# Nanobody design review: a Lactobacillales flavodoxin-like domain-containing protein

Target sequence: MADEGSLIIYFSLTGNTKSAAEKLQKKTGAAIYQLQPEKPYPTDYNGIVAAGEKEKDNQIHPKLGGNLPDFNQYSKIYVGYPTWWSQPPMIIHSLFEQGNFTGKEVVAFSTSASTPLADTVDVIQKLAKENGATFVVE

Starting nanobody, numbered sequentially rather than by an antibody scheme: QVQLVETGGGLVQAGGSLRLSCATSGFTIRYVGMGWYRQAPGKERELVASISKGGSTNYADSVKGRFTISRDNAKNTISLEMNSLKPDDTAVYYCNILGGPQDELPNWGQGTQVTVSS

Modelled complex:
Amino acid sequence: MADEGSLIIYFSLTGNTKSAAEKLQKKTGAAIYQLQPEKPYPTDYNGIVAAGEKEKDNQIHPKLGGNLPDFNQYSKIYVGYPTWWSQPPMIIHSLFEQGNFTGKEVVAFSTSASTPLADTVDVIQKLAKENGATFVVE
Amino acid sequence: QVQLVETGGGLVQAGGSLRLSCATSGFTIRYVGMGWYRQAPGKERELVASISKGGSTNYADSVKGRFTISRDNAKNTISLEMNSLKPDDTAVYYCNILGGPQDELPNWGQGTQVTVSS
């Protein structure tokens, strides 16, 4: 019931967030969708740093690849991301711009070697509020 | 594969000095900030010194004026010069990337033990 009314949307570059999303899917039974940029990120570490920093510094919200699932049947959206520069990557901004979050509950989860989810919350909470959603801590 | 290897620790009397070194491989430090962290038994790991990619430094209040962080981009290393050491500086010291895409960081290195006796 709650599982059929829930959707997991996540971005993962090197697999850590994908693993977290899959564990959440097993726990909740939620539908799951992996967010992809239209233009792939580089695969080497220094390339990832350069691309991510350019997006952050210039507020470049990359174009999404593919089509987002229809949010209409879901009341709760789990938004998952790797922590980049102590915040969500800019592709998460692109998600909020293209998805219809009006009236939805947003629950964040993130992965990082050292940075807790709480340190990234100001940005994700603001994105949810600006797009008509309620941010929920679980 | 990205690796971080800390060296230079040891046993030193209070008031003494040590210089730590962090060798990095698998990426170039030129484009990222770097930091030295420490962790005493039973405590959380804390940032004690940082240096931006442009060379700007910052220090925890507990070490300010006593510790100096530096970077050598050509050798792909960072260093921590520690002077006027106190027993409270006793910890395992680690280096890592500061800022950047934190989820993509390597596991922490083994660190280097610094023990300051009174």
């Amino acid at each position: 019931m709650a599982d059929e009314g829930s959707l997991i949307i996540y971005f993962s570059l090197t697999g850590n967030t994908k693993s977290a999303a899959e564990k959440l899917q097993k726990k909740t039974g939620a539908a799951i969708y992996q967010l992809q940029p239209e233009k792939p990120y580089p695969t080497d570490y220094n390339g990832i740093v350069a691309a991510g920093e350019k997006e952050k510094d210039n507020q470049i919200h990359p174009k999404l690849g593919g089509n987002l699932p229809d949010f209409n049947q879901y009341s709760k959206i789990y938004v998952g991301y790797p922590t980049w520069w102590s915040q969500p990557p800019m592709i998460i901004h692109s998600l909020f711009e293209q998805g219809n979050f009006t009236g939805k509950e947003v629950v964040a989860f993130s992965t990082s070697a050292s940075t807790p989810l709480a340190d990234t919350v100001d940005v994700i909470q603001k994105l949810a509020k600006e797009n008509g959603a309620t941010f929920v801590v679980e | 594969q990205v690796q971080l290897v800390e060296t230079g620790g040891g046993l030193v009397q209070a008031g003494g000095s040590l210089r730590l070194s962090c060798a990095t491989s698998g990426f170039t430090i030129r484009y990222v900030g770097m930091g030295w962290y420490r962790q005493a038994p039973g405590k959380e790991r804390e940032l004690v010194a940082s240096i931006s990619k442009g060379g700007s430094t910052n220090y925890a209040d507990s070490v300010k004026g006593r510790f100096t962080i530096s970077r050598d981009n050509a050798k792909n290393t960072i260093s921590l010069e520690m002077n006027s050491l106190k027993p409270d500086d006793t910890a395992v010291y680690y280096c890592n990337i500061l800022g950047g895409p934190q989820d993509e960081l390597p596991n922490w290195g083994q660190g280097t033990q610094v023990t300051v006796s009174s």

All structures and effects on binding described here were computed, not measured.

## Variant 1: p.Asp103Leu

The CDR3 swap p.Asp103Leu scored level with the starting design, which remained the reference. Asp103 had hydrogen-bonded to target Asn16, Thr83, Thr111 and Ser112, whereas leucine rested only against target Tyr45. The binder's Gln102 also lost contacts, but its Ile97 and Pro101 gained backbone hydrogen bonds to target Ser114 and Tyr45, respectively. The gains and losses may have cancelled.

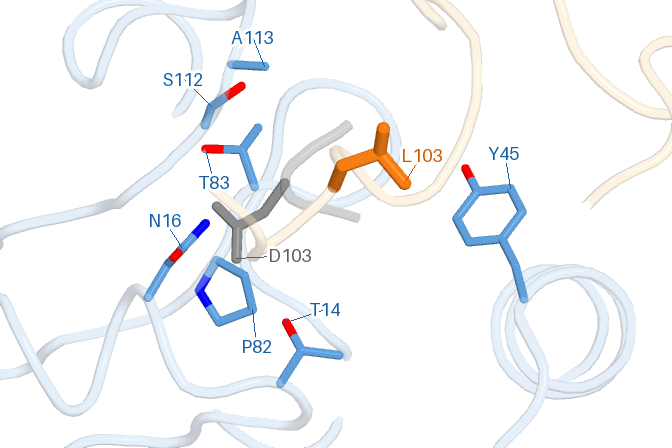
The p.Asp103Leu swap, with the old side chain in gray, the new one in orange and target residues including Asn16, Tyr45 and Thr83 in blue. These views use one predicted model apiece and draw its polar contacts as dashes; the discussion ignores those that don't recur across predictions.

## Variant 2: p.Gly100Arg

With p.Gly100Arg in CDR3, the design came out behind in the prediction, and the swap was dropped. Gly100 had formed a backbone-to-backbone hydrogen bond with target Trp85, while the arginine variant could not be placed reliably. Such a close approach between main chains may leave little room for a side chain.

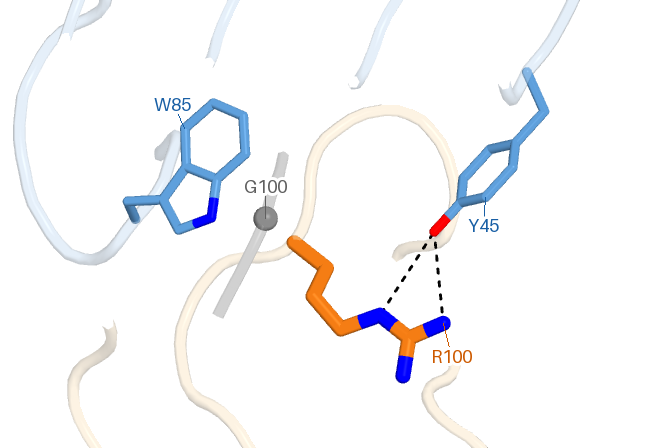
The p.Gly100Arg swap beside target Tyr45 and Trp85.

## Variant 3: p.Asp103Gly

The modelled interface improved greatly with p.Asp103Gly, and this variant became the reference. Glycine gave up the aspartate's side-chain contacts but, unlike leucine, preserved the backbone hydrogen bonds to target Asn16 and Thr83. The new bonds from binder Ile97 and Pro101 appeared again, and binder Asn96 settled against target Ser114. Removing a confined charge, which is costly to strip of water, may have paid off here because the backbone stayed anchored.

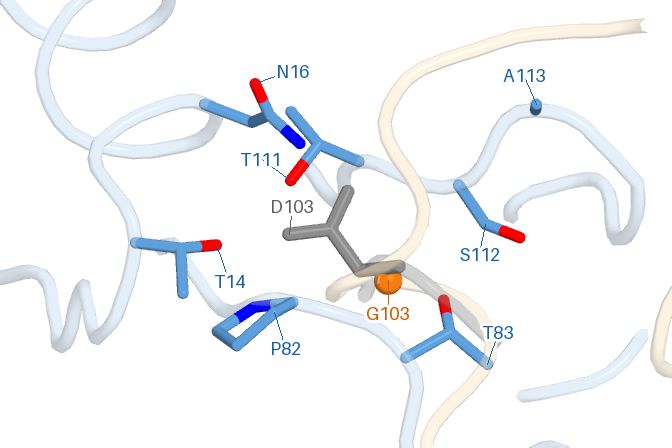
The p.Asp103Gly swap among target Asn16, Pro82, Thr83, Thr111 and Ser112.

## Variant 4: p.Gly99Tyr

The CDR3 swap p.Gly99Tyr was predicted to strengthen binding and was carried forward. Glycine had only grazed target Trp85, whereas tyrosine lay against both Trp85 and Ser86. The binder's Gln102 traded its hydrogen bonds to target Ser86 for packing against Thr83 and Thr115. Covering more of the tryptophan's broad surface was a plausible source of the gain.

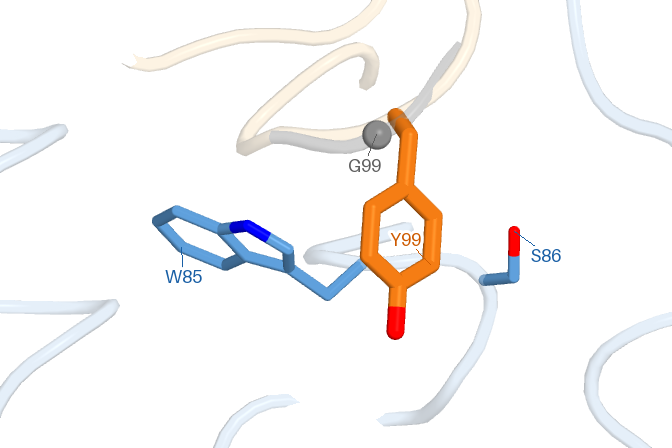
The p.Gly99Tyr swap next to target Trp85 and Ser86.

## Variant 5: p.Ile97Phe

The variant carrying p.Ile97Phe, near the start of CDR3, scored far below the reference and was set aside. The backbone hydrogen bond to target Ser114 survived, but phenylalanine did not reproduce isoleucine's packing against target Tyr45. The binder's Pro101 also lost its hydrogen bond to that tyrosine. The larger, rigid ring probably fitted poorly in a space that suited a branched aliphatic side chain.

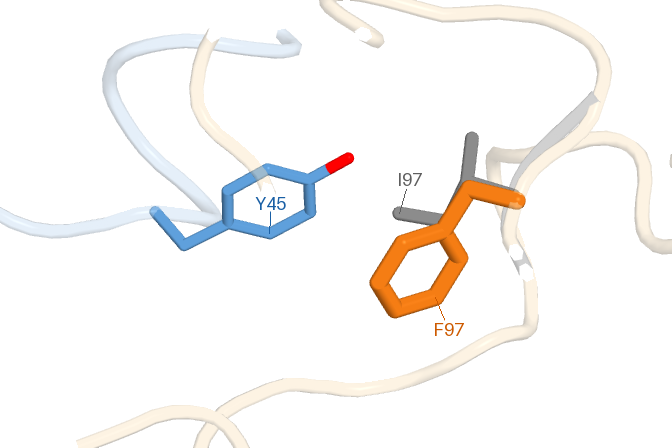
The p.Ile97Phe swap with target Tyr45.

## Variant 6: p.Tyr31Phe

In CDR1, p.Tyr31Phe was predicted to be harmless but no better, so the reference stood. Tyrosine had brushed target Val49 and Glu53, and phenylalanine retained only the faint contact with Val49. Binder Gln102 regained a hydrogen bond to target Ser86. The hydroxyl at this peripheral position appeared to contribute little.

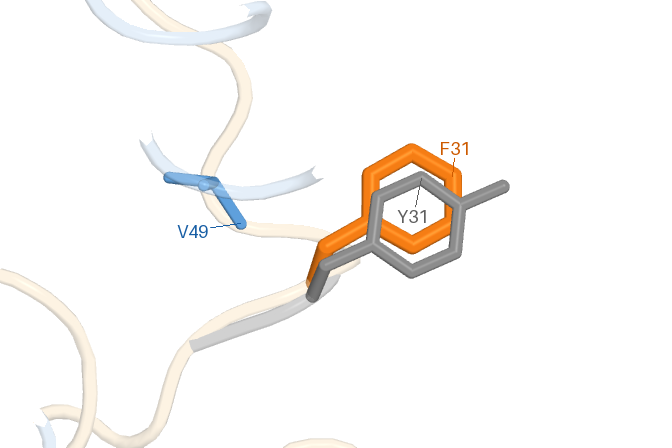
The p.Tyr31Phe swap near target Val49.

## Variant 7: p.Lys53Arg

Predicted binding was essentially unchanged by p.Lys53Arg in CDR2, and lysine was retained. Both residues formed a salt bridge with target Glu53, and binder Gln102 again picked up a hydrogen bond to target Ser86. Either positive side chain seemed adequate, although the value of the charge itself went untested.

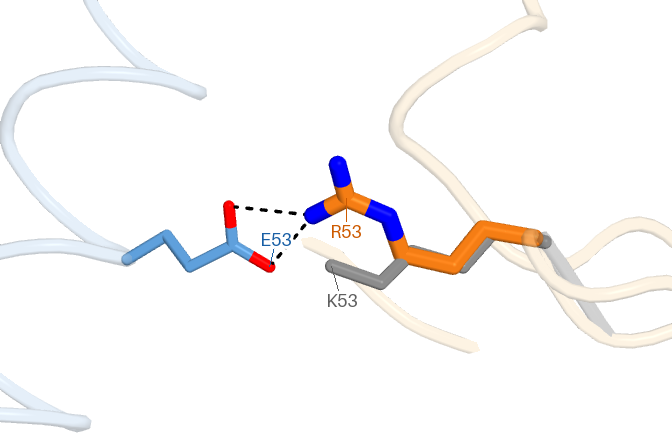
The binder's p.Lys53Arg swap opposite target Glu53.

## Variant 8: p.Pro101Gly and p.Leu105Met

Together, the CDR3 swaps p.Pro101Gly and p.Leu105Met came out far behind in the prediction, and neither was kept. Pro101 had nestled among target Tyr45, Ile48, Val49, Trp84 and Trp85, while Leu105 had leaned on Tyr45. The variant had no dependable bound arrangement. Glycine would be expected to remove hydrophobic contact and loosen the loop, but its effect could not be separated from that of methionine.

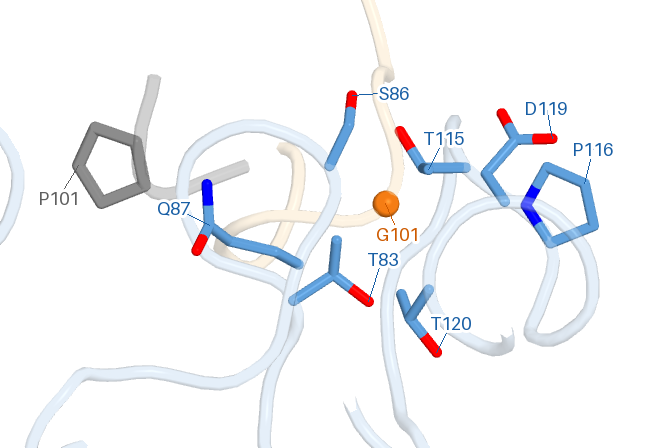
The p.Pro101Gly swap, with the variant overlaid on the reference pose, near target Thr83, Ser86, Gln87 and Thr115.

## Variant 9: p.Pro101Ile

The single swap p.Pro101Ile was predicted to weaken binding greatly, so proline stayed. Isoleucine touched the same hydrophobic target residues and kept the backbone hydrogen bond to Tyr45, while binder Gln102 gained a bond to target Ser86. The contacts therefore did not explain the loss. One possibility is that proline's ring, by restricting the backbone, held CDR3 in a favorable shape.

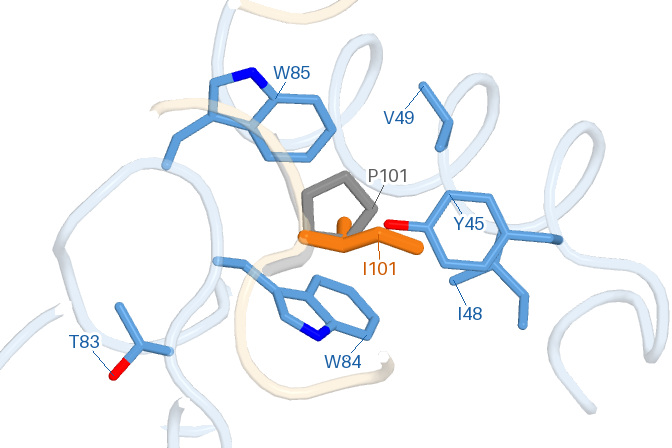
The p.Pro101Ile swap among target Tyr45, Ile48, Val49, Trp84 and Trp85.

## Variant 10: p.Glu104Ile

With p.Glu104Ile in CDR3, the modelled interface deteriorated sharply, and the swap was discarded. Glutamate had hydrogen-bonded to target Thr14 and Trp84 while packing against residues including Leu13 and Pro82. Isoleucine still packed in the site but made no hydrogen bonds. Backbone bonds from binder Pro101 to target Tyr45 and from binder Gly103 to target Asn16 vanished too. Despite its hydrophobic lining, this site appeared to need a polar partner.

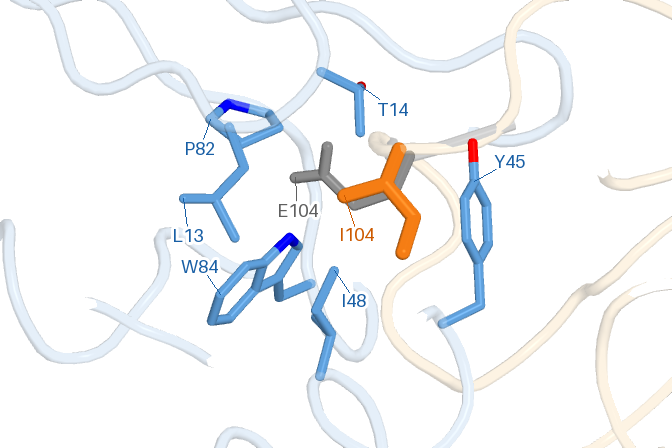
The p.Glu104Ile swap among target Leu13, Thr14, Tyr45, Ile48, Pro82 and Trp84.

## Variant 11: p.Pro101Glu

The p.Pro101Glu variant scored far below the reference and was not pursued. Its position on the target was too uncertain to assign contacts. Glutamate presumably sacrificed proline's backbone constraint while also bringing a charge to the nonpolar patch around target Val49, Trp84 and Trp85.

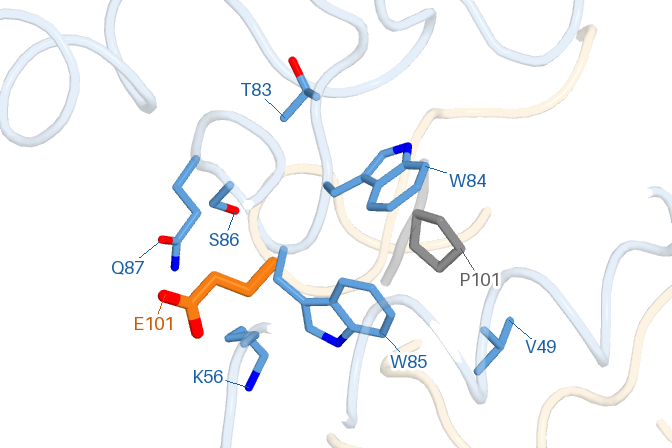
The p.Pro101Glu swap, with the variant overlaid on the reference pose, near target Val49, Lys56, Trp84 and Trp85.

## Variant 12: p.Thr28Trp

The CDR1 swap p.Thr28Trp made no appreciable difference to the prediction and was not adopted. The backbone hydrogen bond to target Asn46 persisted, and tryptophan added packing against the same residue. There was evidently room for bulk, but laying a large ring against this polar side chain seemed to offer little.

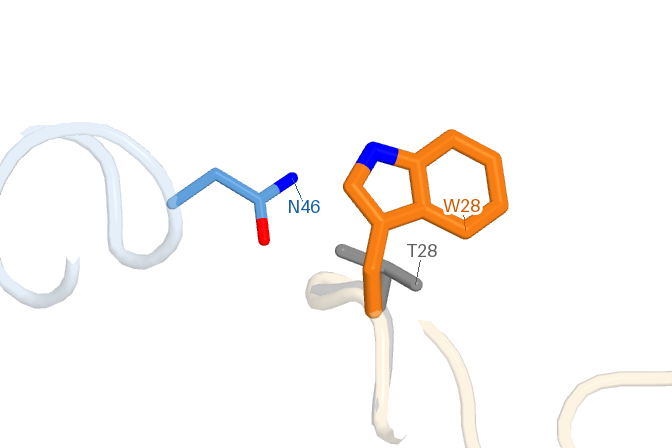
The p.Thr28Trp swap beside target Asn46.

## Variant 13: p.Leu98Gln

The variant with p.Leu98Gln in CDR3 came out ahead in the prediction and became the reference. Leucine had made only glancing contact with target Ser86, Ser114 and Thr115, and glutamine likewise just reached Ser86 and Thr115. Binder Gln102 recovered a hydrogen bond to target Ser86 but lost its packing against Thr83 and Thr115. These changes offered no clear explanation, though an amide may suit the hydroxyl-rich surroundings better than a hydrocarbon.

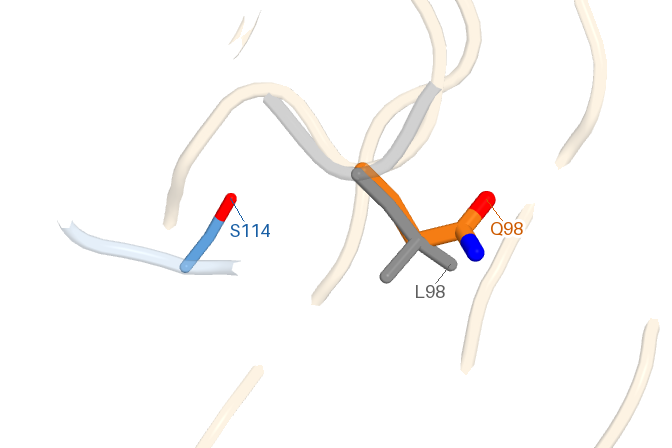
The p.Leu98Gln swap near target Ser114.

## Variant 14: p.Ile29Val and p.Pro106Asp

Combining p.Ile29Val in CDR1 with p.Pro106Asp in CDR3 was predicted to be helpful, and both entered the reference. Neither residue at position 29 made lasting contact with the target. Pro106 had skimmed target Ala113, whereas aspartate sat against target Asn16, a compatible polar neighbor.

Elsewhere, binder Thr28 gained a hydrogen bond to target Asn46, and binder Gln102 again met target Thr83 and Thr115. The binder's Glu104 and Leu105 lost packing against target Thr14 and Tyr45, respectively, and its Trp108 lost a hydrogen bond to target Ala113. Neither swap was tried alone, so the credit belonged to the pair.

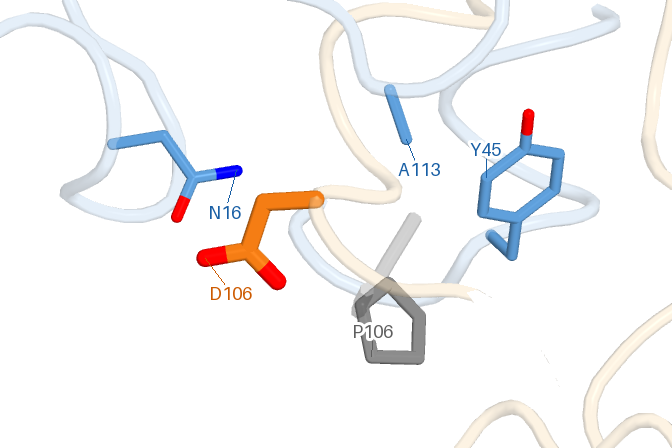
The p.Pro106Asp swap with target Asn16, Tyr45 and Ala113.

## Variant 15: p.Gly100Ile and p.Leu105Ile

The CDR3 pair p.Gly100Ile and p.Leu105Ile was predicted to be very harmful, and the reference was unchanged. Gly100 and Leu105 had made main-chain hydrogen bonds with target Trp85 and Ala113, respectively, but the variant yielded no trustworthy complex. Crowding at position 100 would agree with the arginine result, although the swap at 105 could also have contributed.

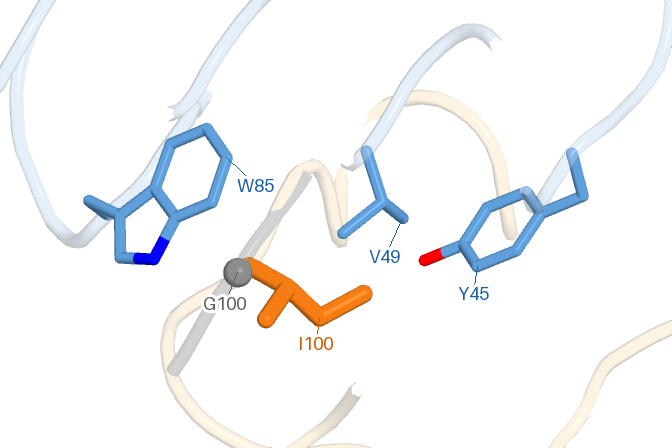
The p.Gly100Ile swap near target Tyr45, Val49 and Trp85.

## Variant 16: p.Pro101Tyr

Introducing p.Pro101Tyr left the design far behind in the prediction, and proline was retained. Tyrosine reached target Tyr45, Ile48, Val49 and Trp84 but lost the contact with Trp85 and the backbone hydrogen bond to Tyr45. Alongside the isoleucine and glutamate results, this suggested that the site depended on proline's compact shape and rigidity as well as its nonpolar surface.

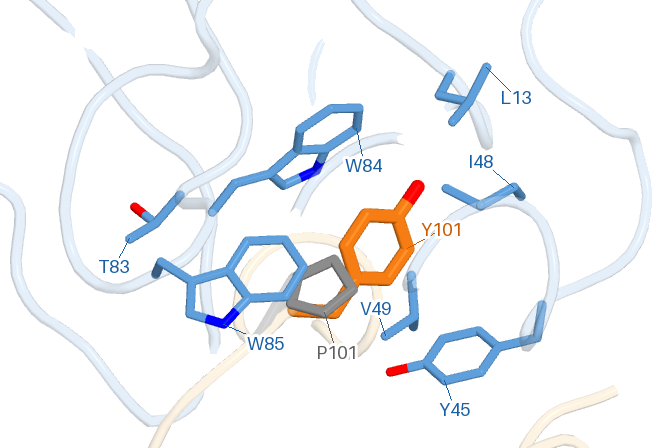
The p.Pro101Tyr swap among target Tyr45, Ile48, Val49, Trp84 and Trp85.

## Variant 17: p.Tyr99Gln

The p.Tyr99Gln variant scored on a par with the reference, which kept its tyrosine. Glutamine still lay against target Trp85 and replaced the packing against Ser86 with a hydrogen bond. Binder Glu104 and Leu105 regained their packing against target Thr14 and Tyr45. An aromatic ring thus seemed unnecessary at position 99, provided the side chain reached the same target residues.

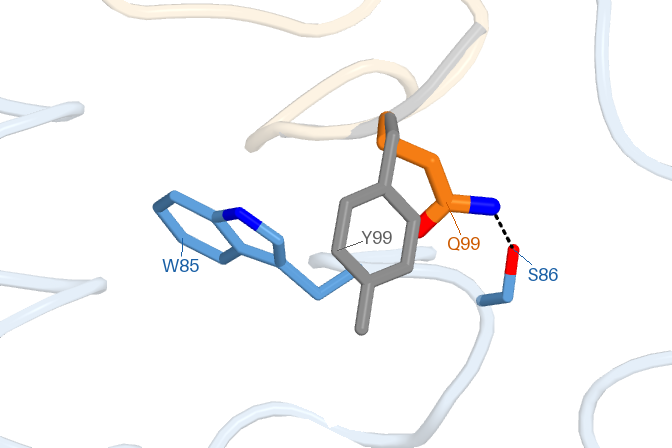
The p.Tyr99Gln swap next to target Trp85 and Ser86.

## Variant 18: p.Gly100Leu

Binding was predicted to weaken severely with p.Gly100Leu, and the swap was rejected. Where glycine had bonded to the backbone of target Trp85, the leucine variant had no reliable placement. Both charged and nonpolar replacements had now fared poorly, pointing to a lack of space or to a backbone conformation that favors glycine.

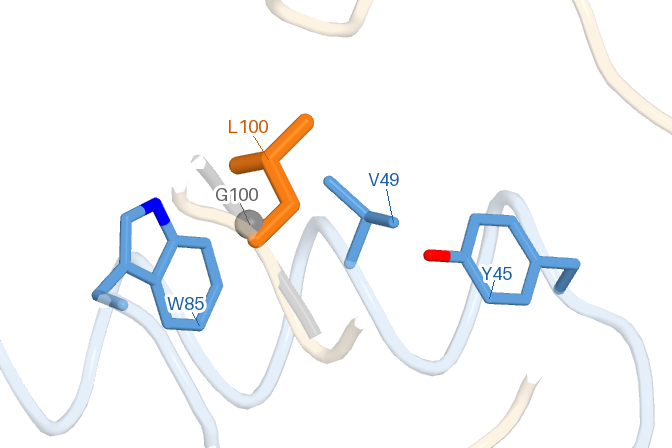
The p.Gly100Leu swap near target Tyr45, Val49 and Trp85.

## The resulting design

The best design came from variant 14 and carried p.Ile29Val, p.Leu98Gln, p.Gly99Tyr, p.Asp103Gly and p.Pro106Asp. It scored far above the starting nanobody, and its interface was predicted with confidence.

Final sequence: QVQLVETGGGLVQAGGSLRLSCATSGFTVRYVGMGWYRQAPGKERELVASISKGGSTNYADSVKGRFTISRDNAKNTISLEMNSLKPDDTAVYYCNIQYGPQGELDNWGQGTQVTVSS

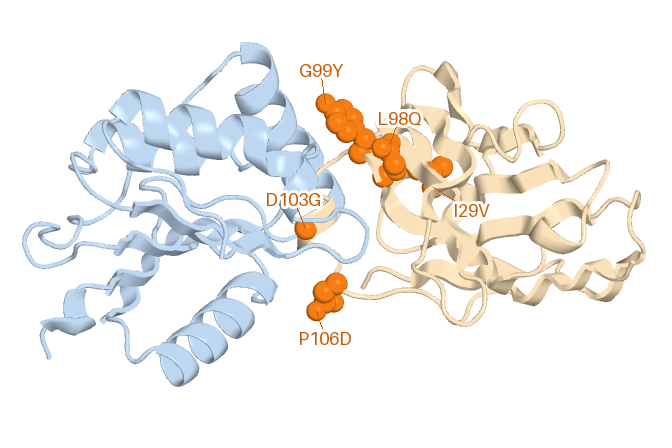
The whole final complex, with the target in pale blue, the binder in pale orange and side chains that differ from the start as orange spheres.

## What the predictions favored

The modelled interface rested mainly on CDR3. The predictions favored glycine at binder position 100 against target Trp85, and proline at 101 in the hydrophobic patch formed by target Tyr45, Ile48, Val49, Trp84 and Trp85. They also favored glycine at 103, bonding through its backbone to target Asn16 and Thr83, and glutamate at 104, bonding to target Thr14 and Trp84. Isoleucine suited position 97, against target Tyr45. Binder Gln102 bonded to target Thr83, Trp85, Ser86 and Thr115 but was never varied.

Around this core, the preference was for polar glutamine at binder position 98 and for tyrosine or glutamine at 99 to cover target Trp85. Binder Val29 and Asp106 were supported only as a pair. The other loops were more tolerant, accepting tryptophan at 28, phenylalanine at 31 and arginine at 53 without benefit.

The predictions argued against bulky side chains at binder position 100, replacing the proline at 101, an aromatic ring at 97 and a purely hydrophobic residue at 104. Overall, they favored preserving the shape and hydrogen bonds of the CDR3 core and adding contact along its flanks.